# Designing a minibinder for a glycerol-3-phosphate responsive antiterminator

The target is the glycerol-3-phosphate responsive antiterminator from Eubacteriales.

Target sequence: MPLNKKHLLDLLADGPVIASVKDEEGLTAALESNASVLFLLYGDLLDVGDLTRRAKAAGKAVFLHLDLVEGLAAREVTVDFIARSTAADGILSTKPQLIRRARELGLVTVQRFFLLDSMALRNIEKHLTQDDPDLIEVLPGLMPRVIRQLSDATGKPIIAGGLIDRKEDVVAALAAGAVAVSATRPDIWAM

Starting binder: MTKEEIQAKYDAADARMKSVYFAFEDFLENGRGENYEERRAELLRQMEAAYDEWEETDRLAAQ

Co-folded model of the target and the binder:
């Protein structure tokens, strides 16, 4: 059965650390870990199908970061290719048009927001109204005050990402109201 | 404060947040050795300070 938002949230409630994978070594480790959900932060047009199928064969939910797959244009048809030609359960993107197309095609959507300037912070609610992602990832993940503020203001499930390098960071983000934490370090995945 | 002065405060805080984010990212990738915890704590403090500056500027802009 295809993954949906509710099933994803159930997986995250049971294990709230998402293994974010930047290379083949990381993928091998993530596939052997207890993490149920993977974010693939690498790949190219030629290998992305196989990467997702390997993750599914290991029993994982797998998301592709479309902004980072080499050889893919940031166009709606790229999302159609992902939906038809890979085993991805969902996508991550910063780009509104990719999020909206993925929703139309029934993929689970994570919109990434780099909260590195005041404009980004002020405009996030407008973006969410127009793009309506299933979840949002906010970067940096080290600011519990921001996580709590956005959780209260938007009602969207929040994944805390970026700069997470220790278990205390994970605990603080979850305590602030994040439903999950995205981390690239394997020792965090063993939590 | 004028609109220009308020925008200048936002621009300064934005620049600080971006600078500290990328410095922190580099630190986590490449930082090692003595004083690691003190250096990390200072980066975190600087990040919190940039956020505090956004909040203060929001208050000034609302007056």
């Amino acid at each position: 059965m295809p993954l949906n938002k509710k099933h994803l949230l159930d997986l995250l409630a049971d294990g709230p650390v998402i293994a974010s994978v930047k290379d083949e070594e990381g993928l091998t480790a993530a596939l052997e870990s207890n993490a149920s959900v993977l974010f693939l932060l690498y790949g190219d047009l030629l290998d992305v199908g196989d990467l997702t199928r390997r993750a599914k064969a290991a029993g994982k939910a797998v998301f592709l970061h479309l902004d980072l797959v080499e050889g893919l244009a940031a166009r709606e048809v790229t999302v159609d290719f992902i939906a038809r030609s890979t085993a991805a359960d969902g996508i991550l993107s910063t780009k509104p048009q990719l999020i909206r197309r993925a929703r139309e095609l029934g993929l689970v959507t994570v919109q990434r927001f780099f909260l590195l300037d005041s404009m980004a912070l002020r405009n996030i609610e407008k973006h969410l109204t127009q793009d309506d992602p299933d979840l949002i990832e906010v970067l940096p993940g080290l600011m519990p005050r921001v996580i709590r503020q956005l959780s209260d203001a938007t009602g969207k499930p929040i994944i805390a990402g970026g700069l997470i390098d220790r278990k205390e960071d994970v605990v603080a983000a979850l305590a602030a109201g994040a439903v999950a934490v995205s981390a690239t370090r394997p020792d965090i995945w063993a939590m | 404060m004028t609109k220009e002065e308020i925008q200048a405060k936002y621009d300064a805080a934005d620049a600080r947040m971006k600078s500290v984010y990328f410095a922190f990212e580099d630190f986590l990738e490449n930082g090692r050795g003595e004083n690691y915890e003190e250096r990390r704590a200072e980066l975190l403090r600087q990040m919190e300070a940039a956020y505090d500056e956004w909040e203060e500027t929001d208050r000034l802009a609302a007056q």

All structures and outcomes here are model predictions, untested by experiment.

## Mutant 1

Problem: Binder Lys18, in helix 1, touches target Leu116, while Arg40, in helix 2, forms salt bridges with target Asp165 and Asp169. What does K18R + R40P do?

Solution: Predicted affinity is far lower, and no reliable pose emerges. Proline cannot form those bridges and probably disrupts the helix.

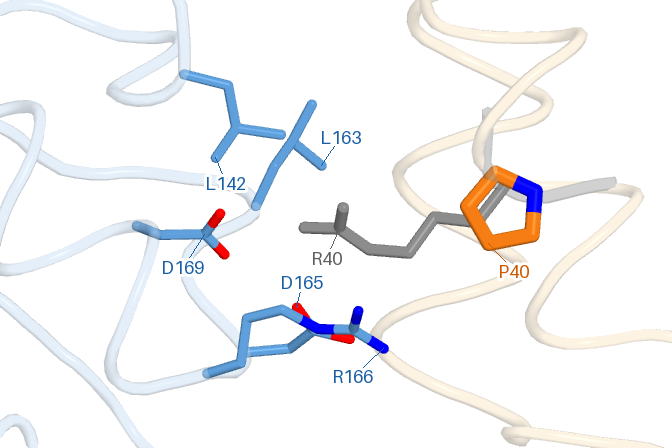
R40P overlaid on the parent's pose near target Asp165, Arg166 and Asp169, with the old side chain gray, the new orange and target residues blue. In every panel, a dashed line is a polar contact in that particular model; the text follows the consensus of the predictions, so the two can differ.

## Mutant 2

Problem: Binder Tyr21 rests on target loop residues Pro140 and Leu163, and Glu37 pairs with target Arg166. How does Y21F + E37R fare?

Solution: It is far inferior by the score, with no dependable placement. Reversing the charge facing Arg166 may turn attraction into repulsion.

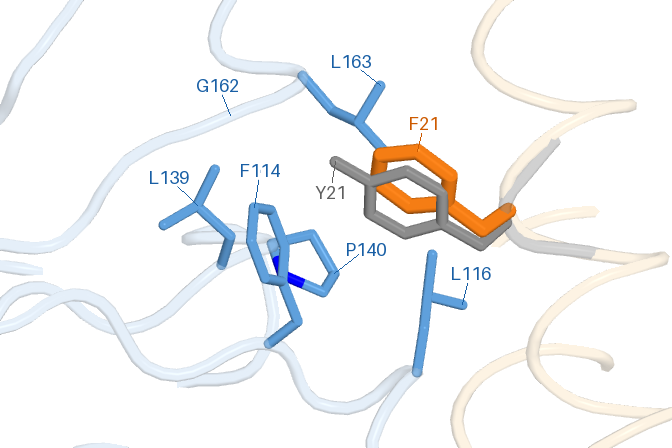
Y21F beside target Phe114, Pro140 and Leu163.

## Mutant 3

Problem: Binder Asp14 hydrogen-bonds to target Ser118, including its backbone, and Arg40 bridges two target aspartates. What follows from D14M + R40I?

Solution: Predicted affinity is much lower and the pose uncertain, plausibly because nonpolar side chains cannot replace these polar links.

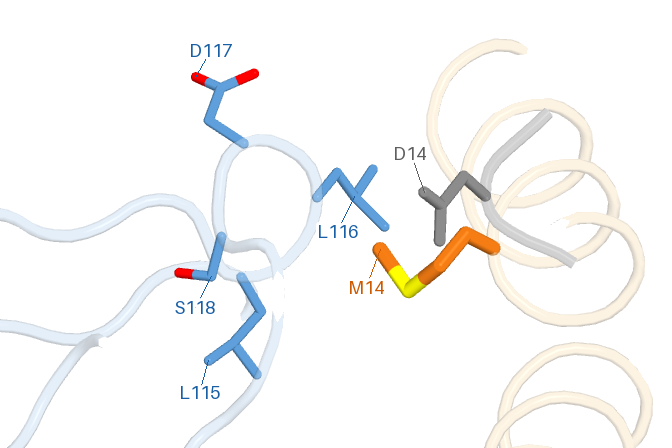
D14M beside target Asp117 and Ser118.

## Mutant 4

Problem: In binder helix 2, Asp52 pairs with target Arg145, and Trp54 lies against target Ser118 and Leu121. What does D52E + W54V change?

Solution: Predicted affinity is higher, and both edits enter the parent sequence. Glu52 only grazes Arg145, and Val54 keeps just Ser118. These reduced contacts do not explain the gain, though removing a bulky ring might ease the fit.

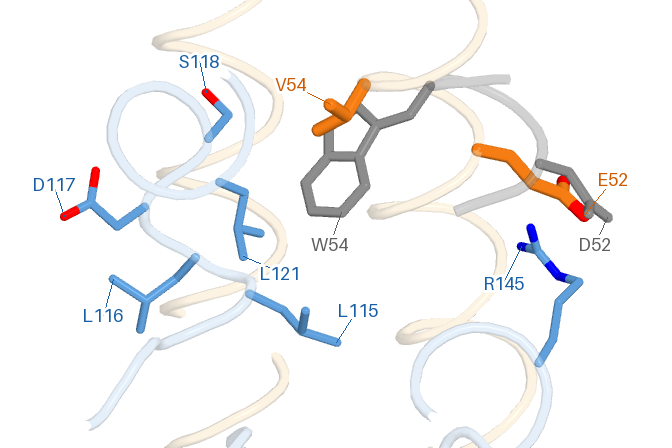
W54V and D52E near target Ser118, Leu121 and Arg145.

## Mutant 5

Problem: Binder Glu25 touches target Leu163, and Met47 covers target Pro140 and Met143. What about E25V + M47S?

Solution: The mutant is far inferior by the score and cannot be placed reliably. Small, polar serine probably leaves a hydrophobic patch uncovered.

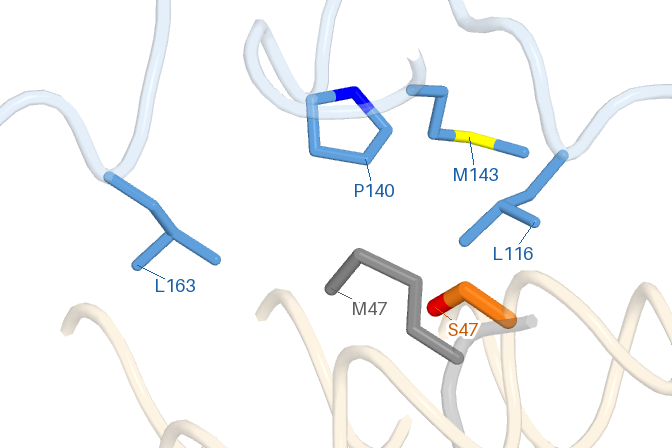
M47S beside target Pro140 and Met143.

## Mutant 6

Problem: Binder Tyr21 contacts target Pro140 and Leu163, and Tyr51 contacts target Met143, Arg145 and Val146. How does Y21F + Y51H compare?

Solution: Predicted affinity is far lower. Phe21 touches target Phe114 instead, and His51 loses Arg145. Both mutants carrying Y21F fare poorly, hinting that its lost hydroxyl matters, though neither isolates it.

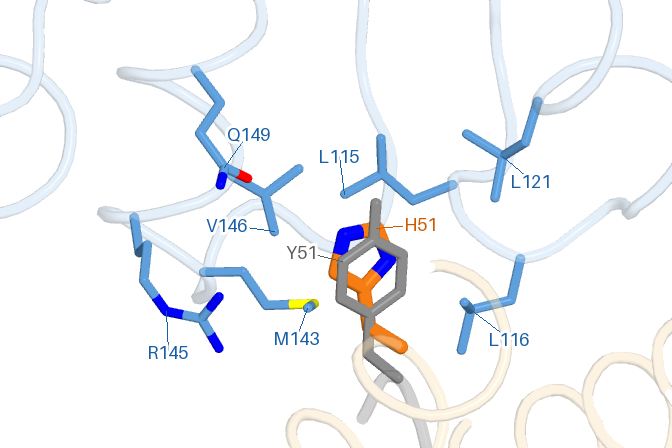
Y51H beside target Met143, Arg145 and Val146.

## Mutant 7

Problem: Binder Leu28 meets target Leu163 and Asp165, near Arg40's salt bridges. What results from L28K + R40Y?

Solution: By the score, it is greatly inferior. Lys28 keeps both neighbors and Tyr40 hydrogen-bonds to target Asp169, but a neutral ring seems a poor substitute for two charge pairs.

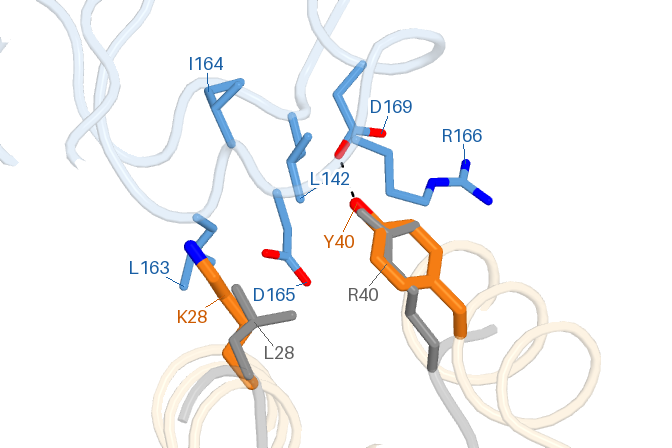
R40Y and L28K near target Leu163, Asp165 and Asp169.

## Mutant 8

Problem: Binder Tyr21 sits on target Pro140 and Leu163, and Glu37 bridges to target Arg166. What does Y21V + E37Y do?

Solution: Predicted affinity is much lower, with no trustworthy pose. Valine probably lacks the ring's reach, and tyrosine lacks glutamate's charge.

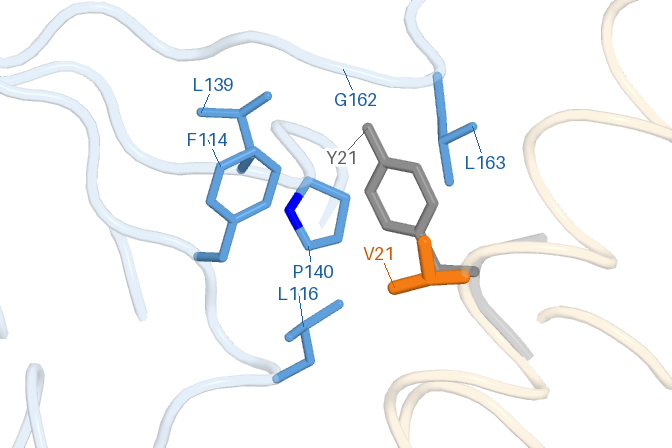
Y21V overlaid on the parent's pose near target Pro140 and Leu163.

## Mutant 9

Problem: Binder Asp14 hydrogen-bonds to target Ser118, while Glu52 skims target Arg145. How does D14S + E52K fare?

Solution: It is far inferior by the score. Ser14 only brushes target Leu116, and Lys52 finds no lasting partner. Serine seems too short to preserve the bonds, and Arg145 may repel lysine.

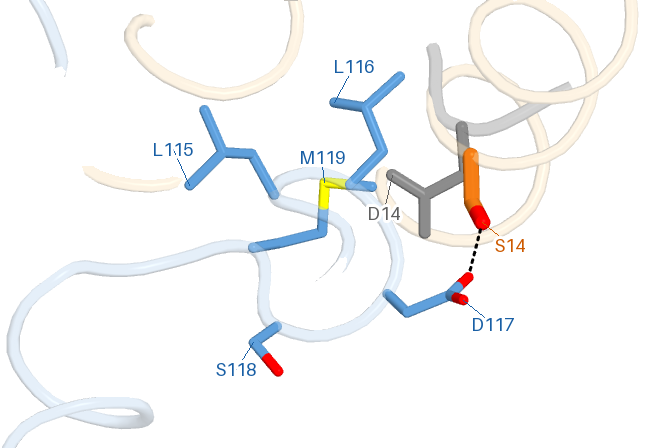
D14S beside target Leu116 and Ser118.

## Mutant 10

Problem: Binder Glu25 leans on target Leu163, and Glu55 pairs with target Arg145. What follows from E25R + E55I?

Solution: Predicted affinity is far lower. Arg25 retains Leu163 and Ile55 reaches target Leu121 and Val146. That packing may not repay the lost salt bridge and binder Asp14's lost backbone bond to target Ser118.

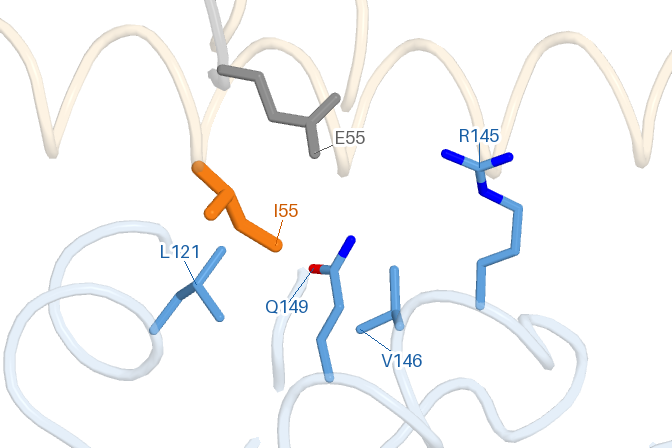
E55I beside target Leu121, Arg145 and Val146.

## Mutant 11

Problem: Binder Met17 touches target Leu115 and Leu116, and Tyr51 touches target Met143, Arg145 and Val146. What about M17L + Y51F?

Solution: The score marks it as far inferior. Leu17 keeps only Leu116, while Phe51 trades Met143 and Arg145 for target Leu115 and Leu121. Methionine's reach and tyrosine's polar tip may suit this surface better.

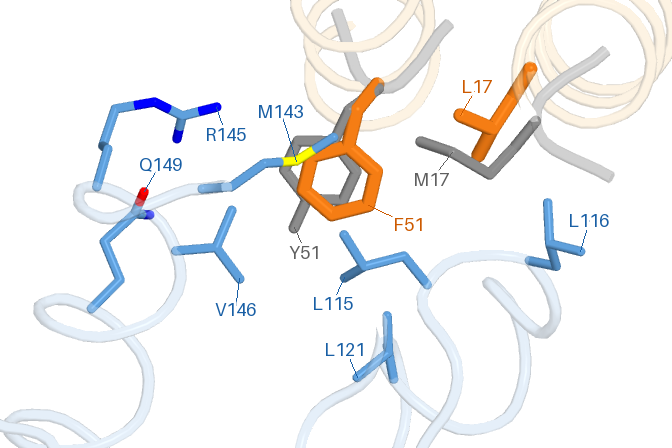
Y51F and M17L near target Leu115, Leu116 and Val146.

## Mutant 12

Problem: In binder helix 1, Asp14 bonds to target Ser118, and Tyr21 meets target Pro140 and Leu163. How does D14S + Y21I compare?

Solution: Predicted affinity is much lower. Ser14 loses the hydrogen bonds, and Ile21 exchanges Leu163 for target Leu116. The smaller side chains probably loosen this helix's hold.

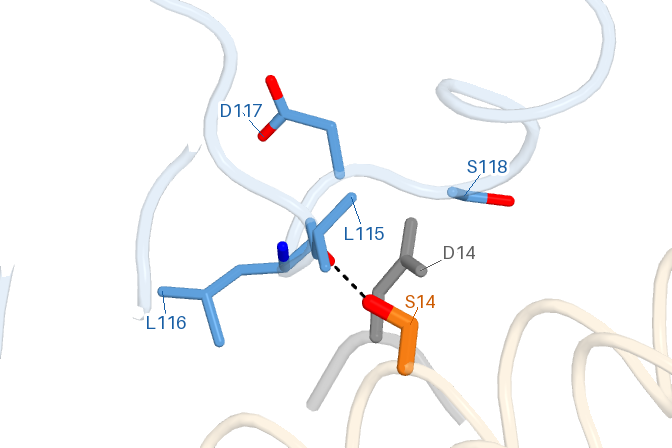
D14S near target Leu116, Asp117 and Ser118.

## Mutant 13

Problem: Binder Asp14 bonds to target Ser118 but lies near negatively charged target Asp117. Binder Glu52 grazes target Arg145. What does D14R + E52Y do?

Solution: It is greatly inferior by the score. Arg14 gains a bridge to Asp117 but loses Ser118, Tyr52 remains peripheral, and binder Glu55 releases Arg145. The new charge pair apparently cannot offset those losses.

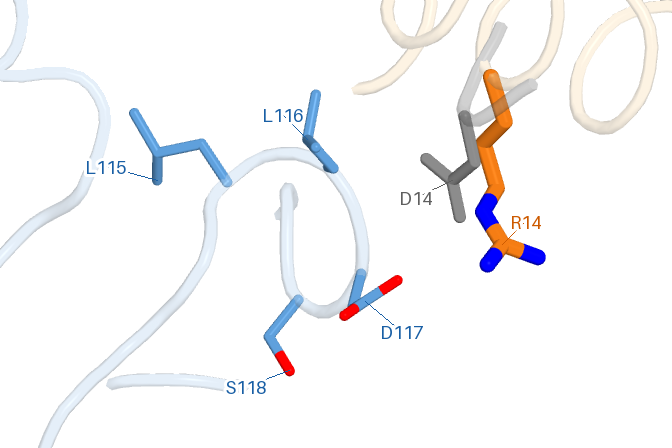
D14R beside target Asp117 and Ser118.

## Mutant 14

Problem: Binder Glu25 contacts target Leu163, and Glu55 bridges to target Arg145. What results from E25F + E55D?

Solution: Predicted affinity is far lower, and the pose is unresolved. Phenylalanine may crowd the target loop, or aspartate may fall short of Arg145.

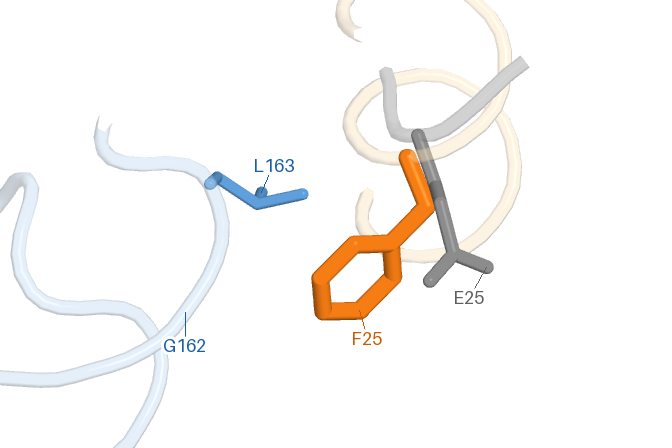
E25F overlaid on the parent's pose near target Gly162 and Leu163.

## Mutant 15

Problem: Binder Tyr10 rests on target Arg122, and Met47 on target Pro140 and Met143. How does Y10V + M47A fare?

Solution: The mutant is far inferior by the score. The binder shifts, with Val10 scarcely reaching Arg122 and Ala47 meeting target Leu116 instead. Lost bulk probably unseats it.

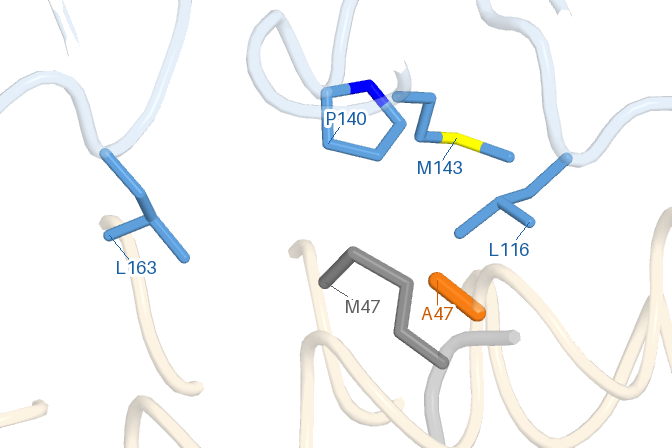
M47A near target Leu116, Pro140 and Met143.

## Mutant 16

Problem: In binder helix 2, Leu43 has no stable target contact, and Glu52 skims target Arg145. What does L43F + E52D change?

Solution: Predicted affinity is higher, and the parent sequence takes both edits. Phe43 reaches target Pro140, Leu142 and Leu163, while the restored Asp52 pairs with Arg145. Both additions plausibly help, although binder Phe24 loses Leu142 and Leu163, and Arg40 loses its bridge to target Asp165.

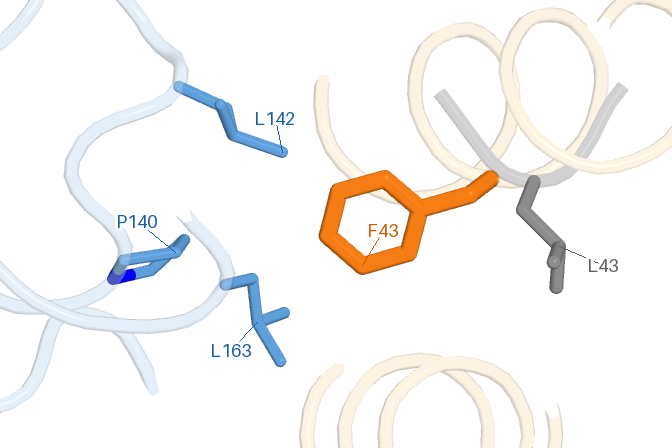
L43F beside target Pro140, Leu142 and Leu163.

## Mutant 17

Problem: Binder Glu29 brushes target Lys22, and Val54 touches target Ser118. What about E29Q + V54L?

Solution: Predicted affinity is lower. Gln29 has no steady partner, Leu54 keeps Ser118, and binder Phe43 loses target Pro140. Extra bulk at 54 or lost charge at 29 could be responsible.

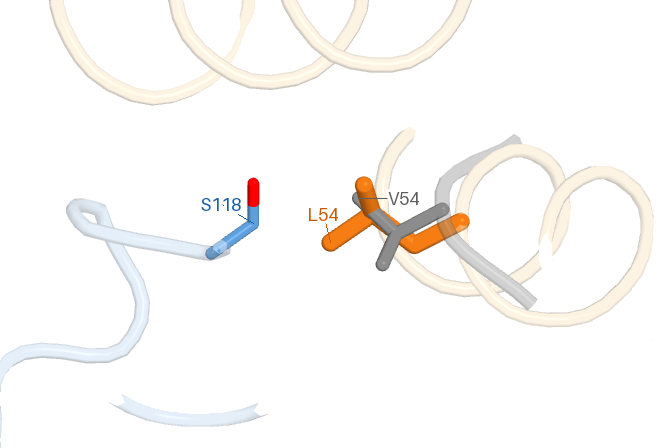
V54L beside target Ser118.

## Mutant 18

Problem: Binder Tyr10 lies on target Arg122, and Phe43 on target Pro140, Leu142 and Leu163. How does Y10F + F43S compare?

Solution: By the score, it is far inferior. Phe10 only grazes target Leu116, Ser43 loses contact, and binder Asp14's bonds to target Ser118 vanish. Lost hydrophobic packing and hydrogen bonding probably both contribute.

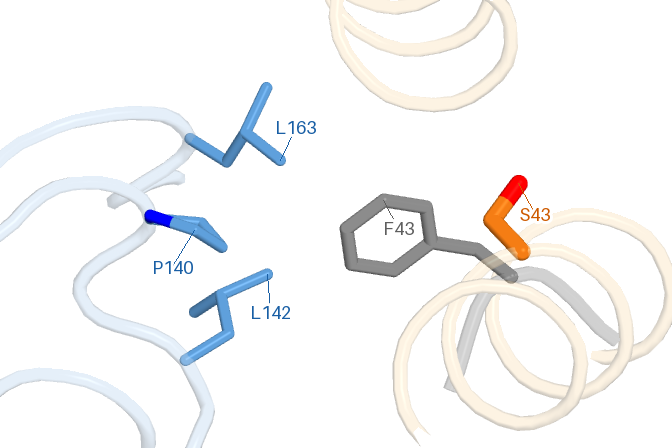
F43S beside target Pro140, Leu142 and Leu163.

## What the predictions favor

Mutant 16 is the best overall, with a confidently modelled interface and far higher predicted affinity than the start. Its net edits are L43F + W54V.

Final binder: MTKEEIQAKYDAADARMKSVYFAFEDFLENGRGENYEERRAEFLRQMEAAYDEVEETDRLAAQ

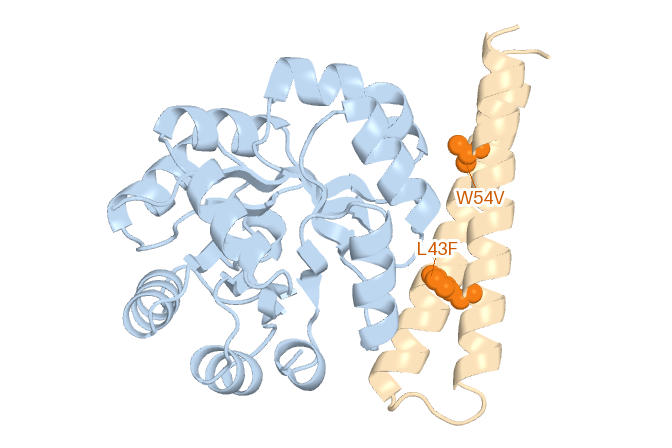
The final complex, with the target pale blue, the binder pale orange and changed side chains as orange spheres.

Because edits came in pairs, individual preferences remain inferences. The predictions favor large hydrophobic or aromatic side chains over the target's loops: binder Met17 on Leu115 and Leu116, and Tyr21, Phe43 and Met47 across the patch formed by Pro140, Leu142, Met143 and Leu163.

Around this core, they favor matched polar groups. Binder Asp14 hydrogen-bonds to target Ser118, and Tyr51 to target Gln149, while Tyr10 rests on target Arg122. Acidic binder residues at 48, 52 and 55 meet target Arg145, and another at 37 meets Arg166. Binder Arg32 and Arg40 pair with target Asp165 and Asp169, respectively. At binder position 54, compact valine appears sufficient.

The predictions argue against shrinking the core side chains, replacing Asp14 or the interface tyrosines, putting proline in a helix, and removing or reversing the charges at binder positions 37, 40 and 55.